Client: How does a binder cover exposed hydrophobic side chains when they are surrounded by arginines? That is the problem at this site on a helix-turn-helix domain-containing protein from Ammonifex.

The target sequence is: MALPEMLTVREVAKLLRIPVRSAFEHCRAGRIPCVRIGRTVRVPKRKLLEKLGLREEDLRPGEPARWSE

The starting minibinder, 84 residues long, is: SPEEEESIFWFNQYVDASMELLVDELKQGKSVDEVLDKIPDIVDEGIDLMGKSKRIKRNKKKIIRNYKKKLKKRAKEVKKEQEQ

This is the structural model for those sequences.
Amino acid sequence: MALPEMLTVREVAKLLRIPVRSAFEHCRAGRIPCVRIGRTVRVPKRKLLEKLGLREEDLRPGEPARWSE
Amino acid sequence: SPEEEESIFWFNQYVDASMELLVDELKQGKSVDEVLDKIPDIVDEGIDLMGKSKRIKRNKKKIIRNYKKKLKKRAKEVKKEQEQ
């Protein structure tokens, strides 16, 4: 399933497998790129991937186990 | 100050997101009292992680009380949704 172009901070935490508190700390510090849209914060997918040096497929749930199914 | 306003903004973002995690726990069957008991620690984490604010610190008890009230209201909504 394709990821949305604009991610919530909770979604980023899930994708990176870090605690939600850590994701918010990184966003506030500027280590995760984020933008304010009204009263909310979103993480642009493309900027996240660029900052981390990743492709979208690198964020899919990992697996050797999924391969065996 | 602009720095305190920024801390308050991020505090609210962090605590609001954490409240939605508590709603998920309610949907998974945790009692209202169990999730309410986590709110003081979540507020403390928000203060520590998102930048200190004298206004938030002075009003900590009121803030916790307001979030507890909000979560109680959400718990009633979750119960109604699950009875459909």
């Amino acid at each position: 399933m394709a990821l949305p172009e604009m991610l919530t901070v909770r979604e980023v935490a899930k994708l990176l497998r870090i605690p939600v508190r850590s994701a918010f700390e990184h966003c506030r510090a500027g280590r995760i790129p984020c933008v304010r849209i009204g009263r909310t914060v979103r993480v642009p997918k493309r900027k996240l991937l660029e900052k981390l040096g990743l492709r979208e497929e690198d964020l899919r749930p990992g697996e050797p186990a999924r391969w065996s199914e | 100050s602009p720095e305190e306003e920024e801390s308050i903004f991020w505090f609210n973002q962090y605590v609001d997101a954490s409240m939605e995690l508590l709603v998920d726990e309610l949907k998974q069957g945790k009692s209202v009292d169990e999730v309410l008991d986590k709110i003081p620690d979540i507020v403390d984490e928000g203060i520590d992680l998102m930048g200190k604010s004298k206004r938030i610190k002075r009003n900590k008890k009121k803030i916790i009380r307001n979030y507890k009230k909000k979560l109680k209201k959400r718990a009633k909504e979750v119960k109604k949704e699950q009875e459909q």

Consultant: The structures and binding effects are all computed, not measured, and may be mistaken. The binder's first helix lays Phe9, Trp10, Gln13 and Tyr14 across the patch around target Phe24 and Val41. On either side, binder Glu6 pairs with target Arg36, and binder Asp24 with target Arg10. This is our first working design.

Client: Is a mutant with Q13I in the first helix and G51L in a loop predicted to outperform it?

Consultant: No, it underperforms. Isoleucine still touches target Phe24 and Val41 but cannot make glutamine's hydrogen bond to the target's Arg39 backbone. Binder Leu51 finds no steady partner, and Ser7 loses its hydrogen bond to target Arg28. Either mutation could be responsible.

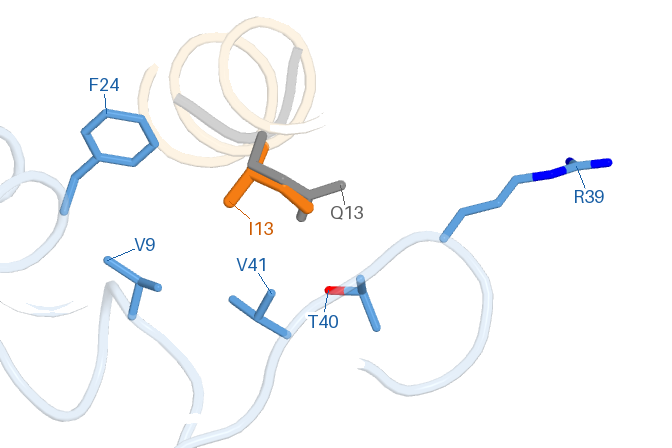
Q13I near target Phe24, Arg39 and Val41, with the old side chain gray, the new one orange and target residues blue. Only one of the repeated predictions is pictured each time, with dashes for its possible hydrogen bonds; only those that persist from model to model count as bonds in the text.

Client: Are F9L and Y14L, both in the first helix, expected to enhance or reduce affinity?

Consultant: To reduce it greatly, with no reliable bound arrangement predicted. Binder Phe9 normally lies against target Arg36 and Val41, and Tyr14 against target Arg21 and Phe24. Two leucines may cover too little of that surface.

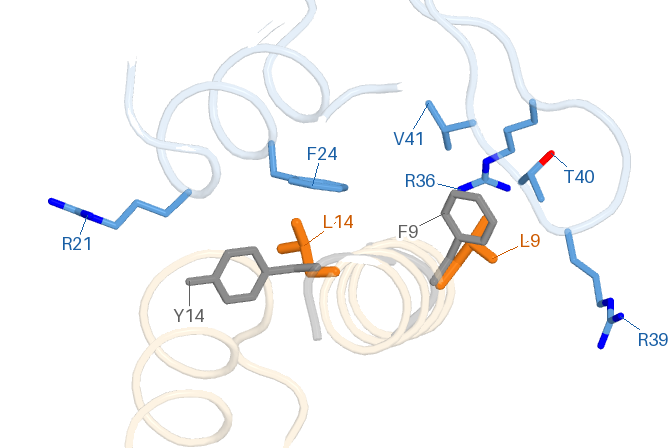
F9L and Y14L laid onto the earlier pose, near target Arg21, Phe24 and Arg36.

Client: Is it correct that F9I with neighboring W10M improves predicted binding?

Consultant: No, the mutant does far worse, and its placement is uncertain. Binder Trp10 spans target Phe24, Cys27, Arg28, Cys34 and Val41. A slender methionine probably cannot replace that broad ring, though its effect is not separated from F9I.

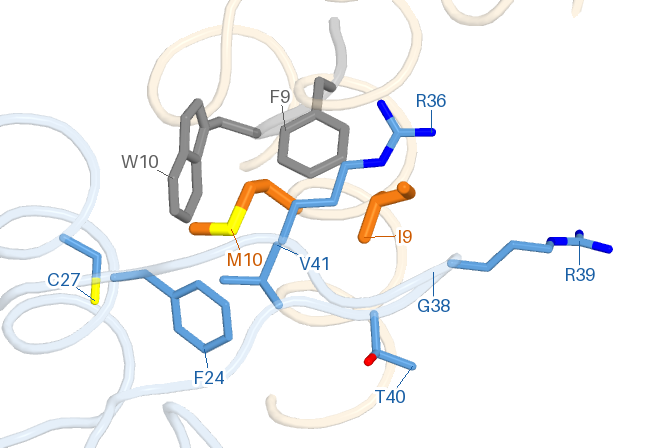
F9I and W10M near target Phe24, Cys27, Arg36 and Val41.

Client: Does F9Y with L49G, in the second helix, outperform the working design?

Consultant: No, predicted binding is far poorer, without a convincing fit. Tyrosine adds a hydroxyl to the ring beside target Val41, while glycine removes the side chain resting on target Arg21 and Glu25 and may loosen the helix.

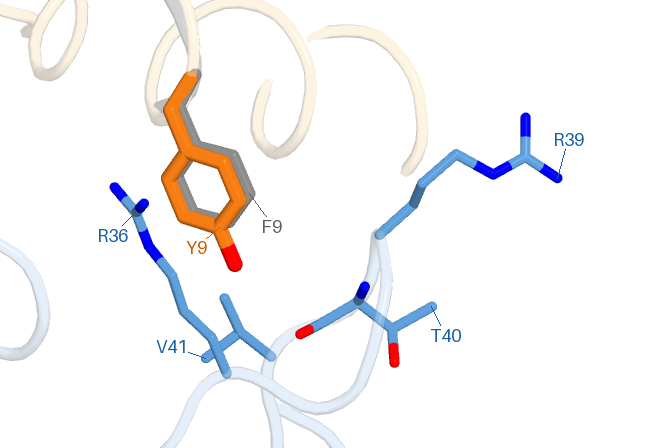
F9Y laid onto the earlier pose, near target Arg36 and Val41.

Client: Should F9Y with the loop mutation G51A raise or lower affinity?

Consultant: It is expected to lower it sharply, again leaving the docking unclear. Binder Gly51 only grazes target Arg28. Two setbacks sharing F9Y cast suspicion on the hydroxyl, but neither isolates it.

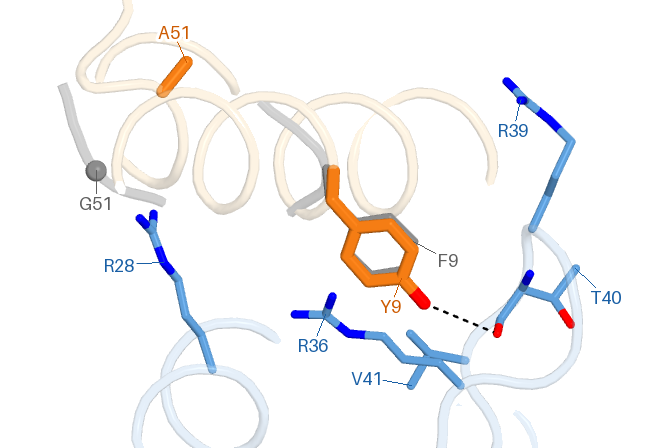
F9Y and G51A near target Arg28, Arg36 and Val41.

Client: Can we say that L21D in the first helix, with M50F in the loop, beats the working design?

Consultant: No, predicted performance is on par. Aspartate trades leucine's packing against target Arg10 and Val20 for a salt bridge to that arginine. Phenylalanine keeps methionine's contacts with target Phe24 and Glu25, but packing replaces the backbone hydrogen bond to target Arg28. Gains and losses may cancel.

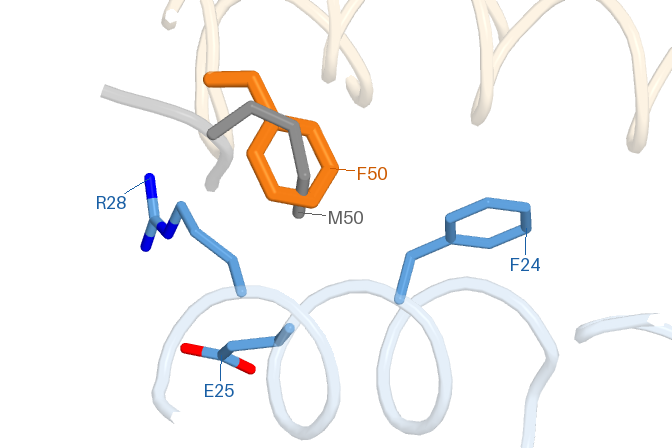
M50F near target Phe24, Glu25 and Arg28.

Client: Does Q13R with E20K, both in the first helix, come out ahead?

Consultant: No, it falls far behind in predicted binding, with no dependable pose. Binder Gln13 sits by target Arg39, and Glu20 brushes target Arg10. Making both positive plausibly repels those arginines.

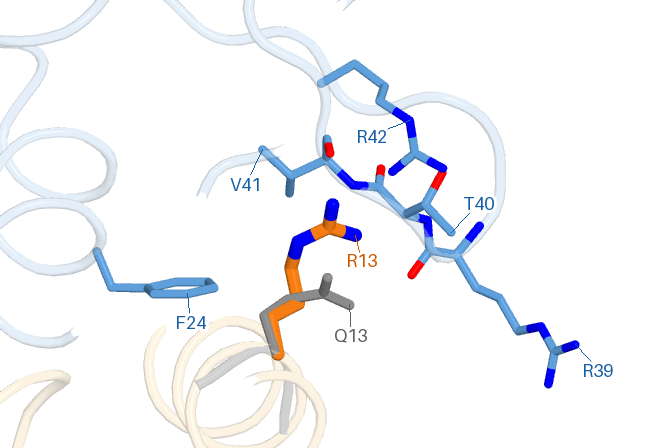
Q13R laid onto the earlier pose, near target Phe24, Arg39 and Arg42.

Client: Is L21E alone expected to be affinity-enhancing or affinity-reducing?

Consultant: Enhancing, in the prediction, and it becomes the working design. Glutamate keeps leucine's packing against target Arg10 and Val20 and adds a salt bridge to the arginine, which binder Glu20 now also leans on. Being one carbon longer than aspartate seems to let it supply both packing and charge.

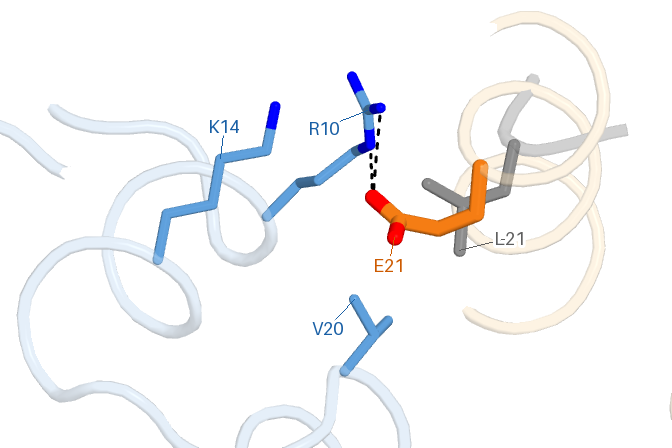
L21E near target Arg10, Lys14 and Val20.

Client: Is it correct that F9L and D24R, with E45N in the second helix, improve on that?

Consultant: No, modelled binding is much worse, and no trustworthy complex emerges. Binder Asp24 pairs with target Arg10 and Lys14, so arginine there probably turns attraction into repulsion. The mutant also loses the Phe9 ring and an acid near target Arg21.

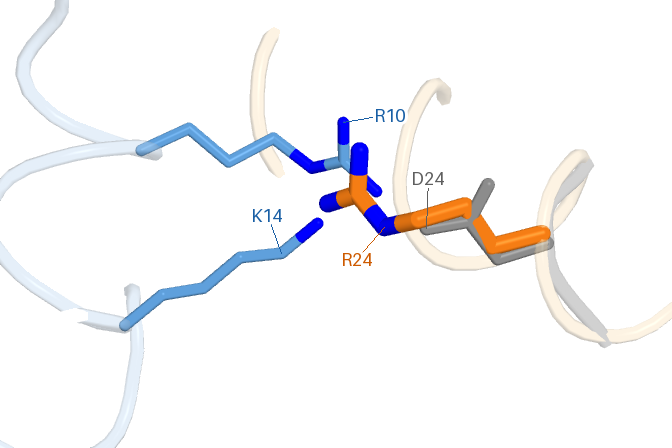
D24R laid onto the earlier pose, near target Arg10 and Lys14.

Client: Does Q13A with D48I, in the second helix, outperform the working design?

Consultant: Yes, it is predicted to, and both mutations carry forward. Alanine gives up the hydrogen bond to target Arg39 and only skims target Phe24 and Val41. Binder position 48 has no steady target contact before or after. The contacts don't explain the gain, although alanine's preference for helices might contribute.

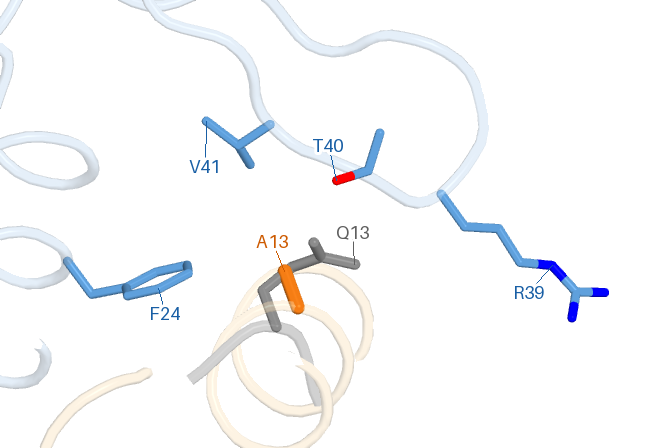
Q13A near target Phe24, Arg39 and Val41.

Client: Would F9L, E21Q and D24E together enhance or reduce affinity?

Consultant: A large reduction is expected. Leucine retains phenylalanine's contacts with target Arg36, Arg39 and Val41. However, binder Gln21 is neutral and Glu24 scarcely meets target Arg10, so both salt bridges to that arginine vanish. That is the likelier cause.

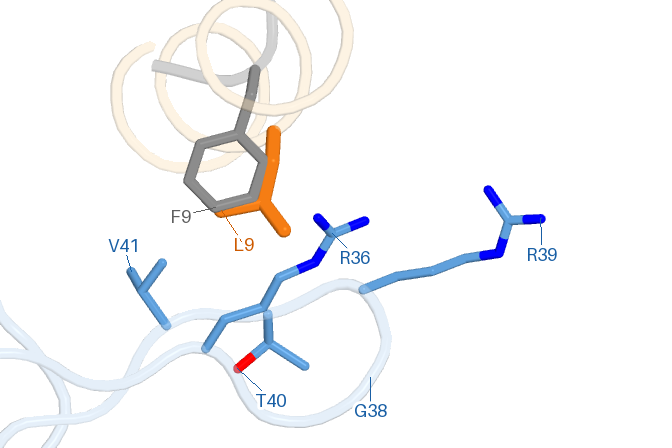
F9L near target Arg36, Arg39 and Val41.

Client: Is it fair to say that S7G, early in the first helix, binds better?

Consultant: No, the prediction is about level, so the serine stays. In the working design it hardly reaches target Arg28, and glycine makes no lasting contact, so there seems little to lose.

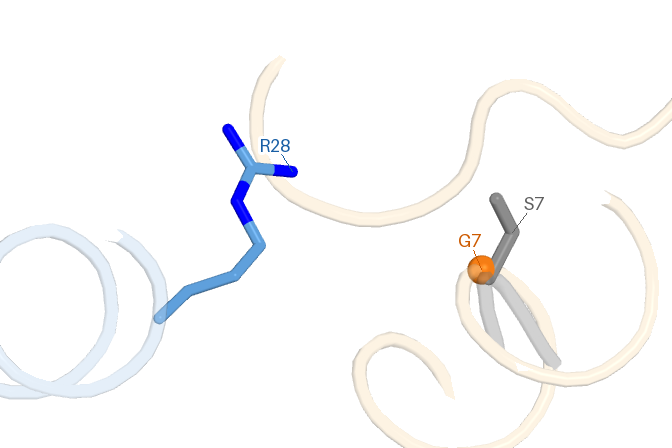
S7G near target Arg28.

Client: Does F9W with L49Y outperform the working design?

Consultant: No, they are predicted to perform alike. Tryptophan adds target Thr40 to phenylalanine's contacts, and tyrosine rests on target Arg21 and Glu25 just as leucine does. The extra bulk brings no evident benefit, and neither mutation is kept.

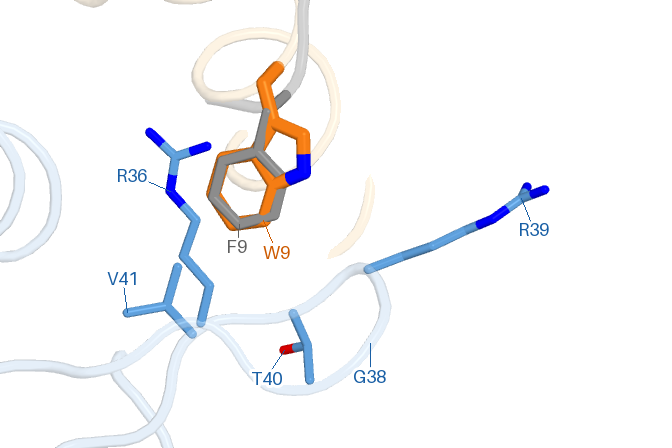
F9W near target Arg36, Arg39, Thr40 and Val41.

Client: Are E6N and F9I, with K72R in the third helix, expected to enhance or reduce affinity?

Consultant: They are expected to enhance it, and all three join the working design. Asparagine replaces the salt bridge to target Arg36 with a hydrogen bond. Isoleucine holds target Arg36 and Arg39 but releases Val41, and binder position 72 still lacks a steady target contact. Elsewhere, binder Asp24 gains a salt bridge to target Lys14, and Ala13 settles against target Phe24. No single mutation can take the credit, but F9I's presence here suggests that W10M drove their earlier joint setback.

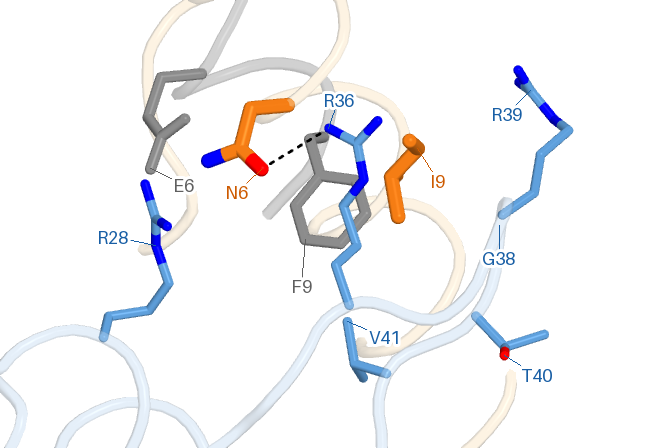
E6N and F9I near target Arg36, Arg39 and Val41.

Client: Is it correct that E21L with D24S does better than this design?

Consultant: No, computed binding is far worse. Leucine keeps glutamate's contact with target Val20 but loses its salt bridge to target Arg10, and serine loses aspartate's bridges to target Arg10 and Lys14. Packing alone apparently cannot replace this pair of charges.

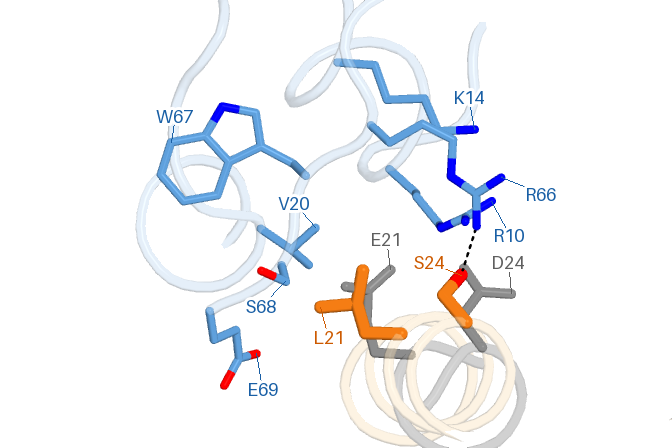
E21L and D24S near target Arg10, Lys14 and Val20.

Client: Does the mutant with I9M, E20A and E45M outperform the working design?

Consultant: No, it is predicted to underperform badly. Methionine adds target Val41 to isoleucine's contacts, and binder Ala20 touches target Trp67 as well as Arg10. But binder position 45 loses its salt bridge to target Arg21, and binder Glu21 loses its bridge to target Arg10. Removing two acids probably outweighs the added packing.

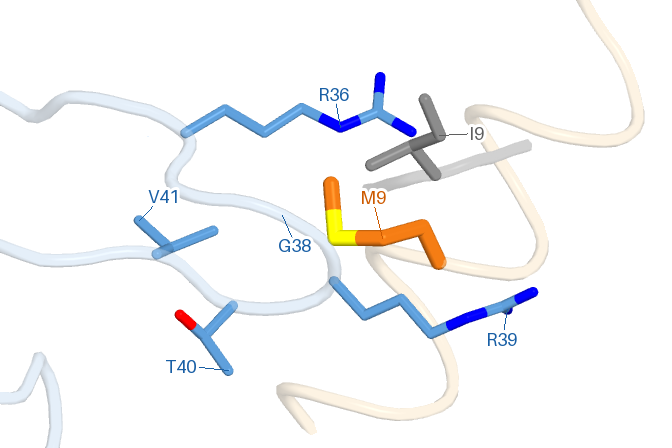
I9M near target Arg36, Arg39 and Val41.

Client: Should E21W with D24Y strengthen or weaken binding?

Consultant: It is expected to weaken it. The salt bridges to target Arg10 and Lys14 disappear, and the rings meet the target's tail instead: tryptophan at Ala65, Arg66 and Trp67, tyrosine at Pro64. That new surface does not seem to compensate.

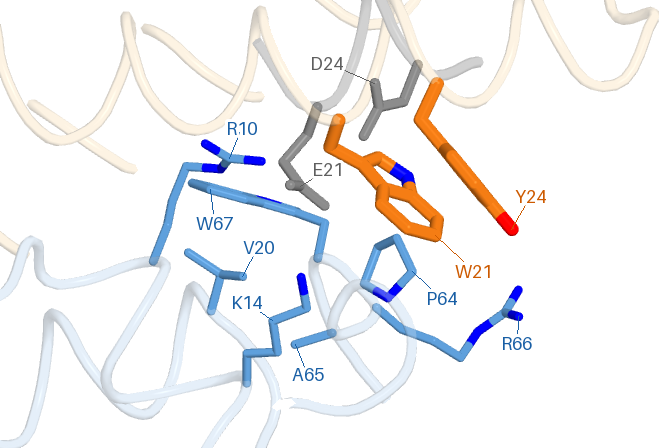
E21W and D24Y with target Arg10, Lys14, Pro64 and Trp67.

Client: Can we say that E5Y, A13I and Y14K, all in the first helix, beat the working design?

Consultant: No, predicted binding is far worse, with no credible placement. The mutant removes binder Glu5, which pairs with target Arg39, adds bulk beside target Phe24, and swaps the ring lying on target Arg21 and Phe24 for a positive charge. Any of these could hurt.

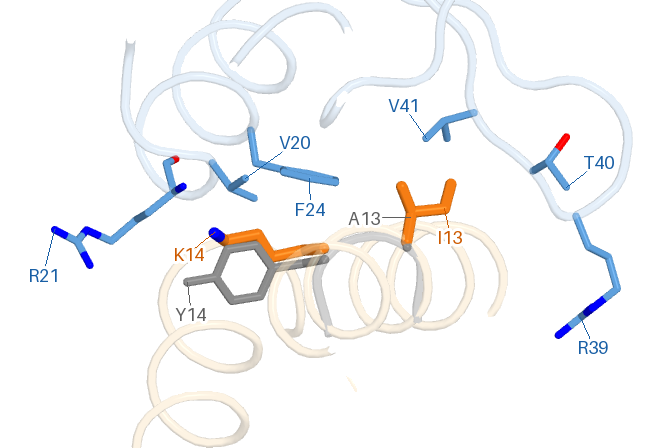
A13I and Y14K laid onto the earlier pose, near target Arg21, Phe24 and Val41.

Client: Which design is best overall?

Consultant: The one carrying E6N, F9I, Q13A, L21E, D48I and K72R. It is predicted to bind far better than the start, with a confidently modelled interface.

Its sequence is: SPEEENSIIWFNAYVDASMEELVDELKQGKSVDEVLDKIPDIVDEGIILMGKSKRIKRNKKKIIRNYKKKLRKRAKEVKKEQEQ

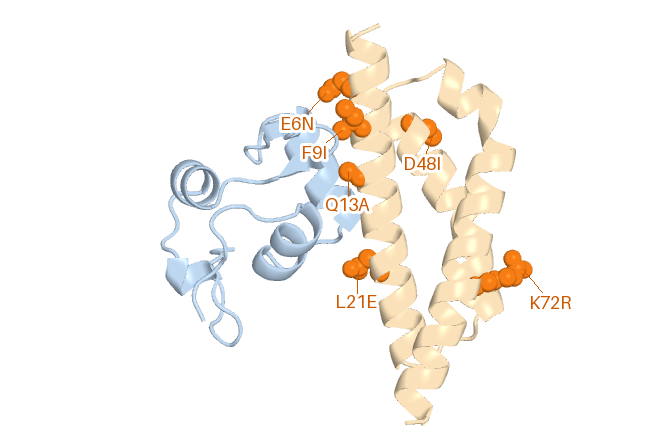
The final complex, with the target pale blue, the binder pale orange and side chains that differ from the start as orange spheres.

Client: So what does this target want from a binder?

Consultant: The predictions favor a hydrophobic center bordered by acids. Binder Trp10 and Tyr14 cover the region around target Phe24, supported by Ala13, Ala17, Leu49 and Met50. Position 9 suits a hydrophobic side chain, which need not be aromatic. At the edges, binder Glu21 and Asp24 pair with target Arg10, Asp24 also with target Lys14, Glu45 with target Arg21, and Glu5 with target Arg39. Glutamate at 21 has the cleanest support, since it helps as a lone mutation.

The remaining evidence comes mostly from combined mutations. It argues against neutralizing or reversing those acids, replacing the rings at binder positions 10 and 14, and placing tyrosine at 9 or isoleucine or arginine at 13.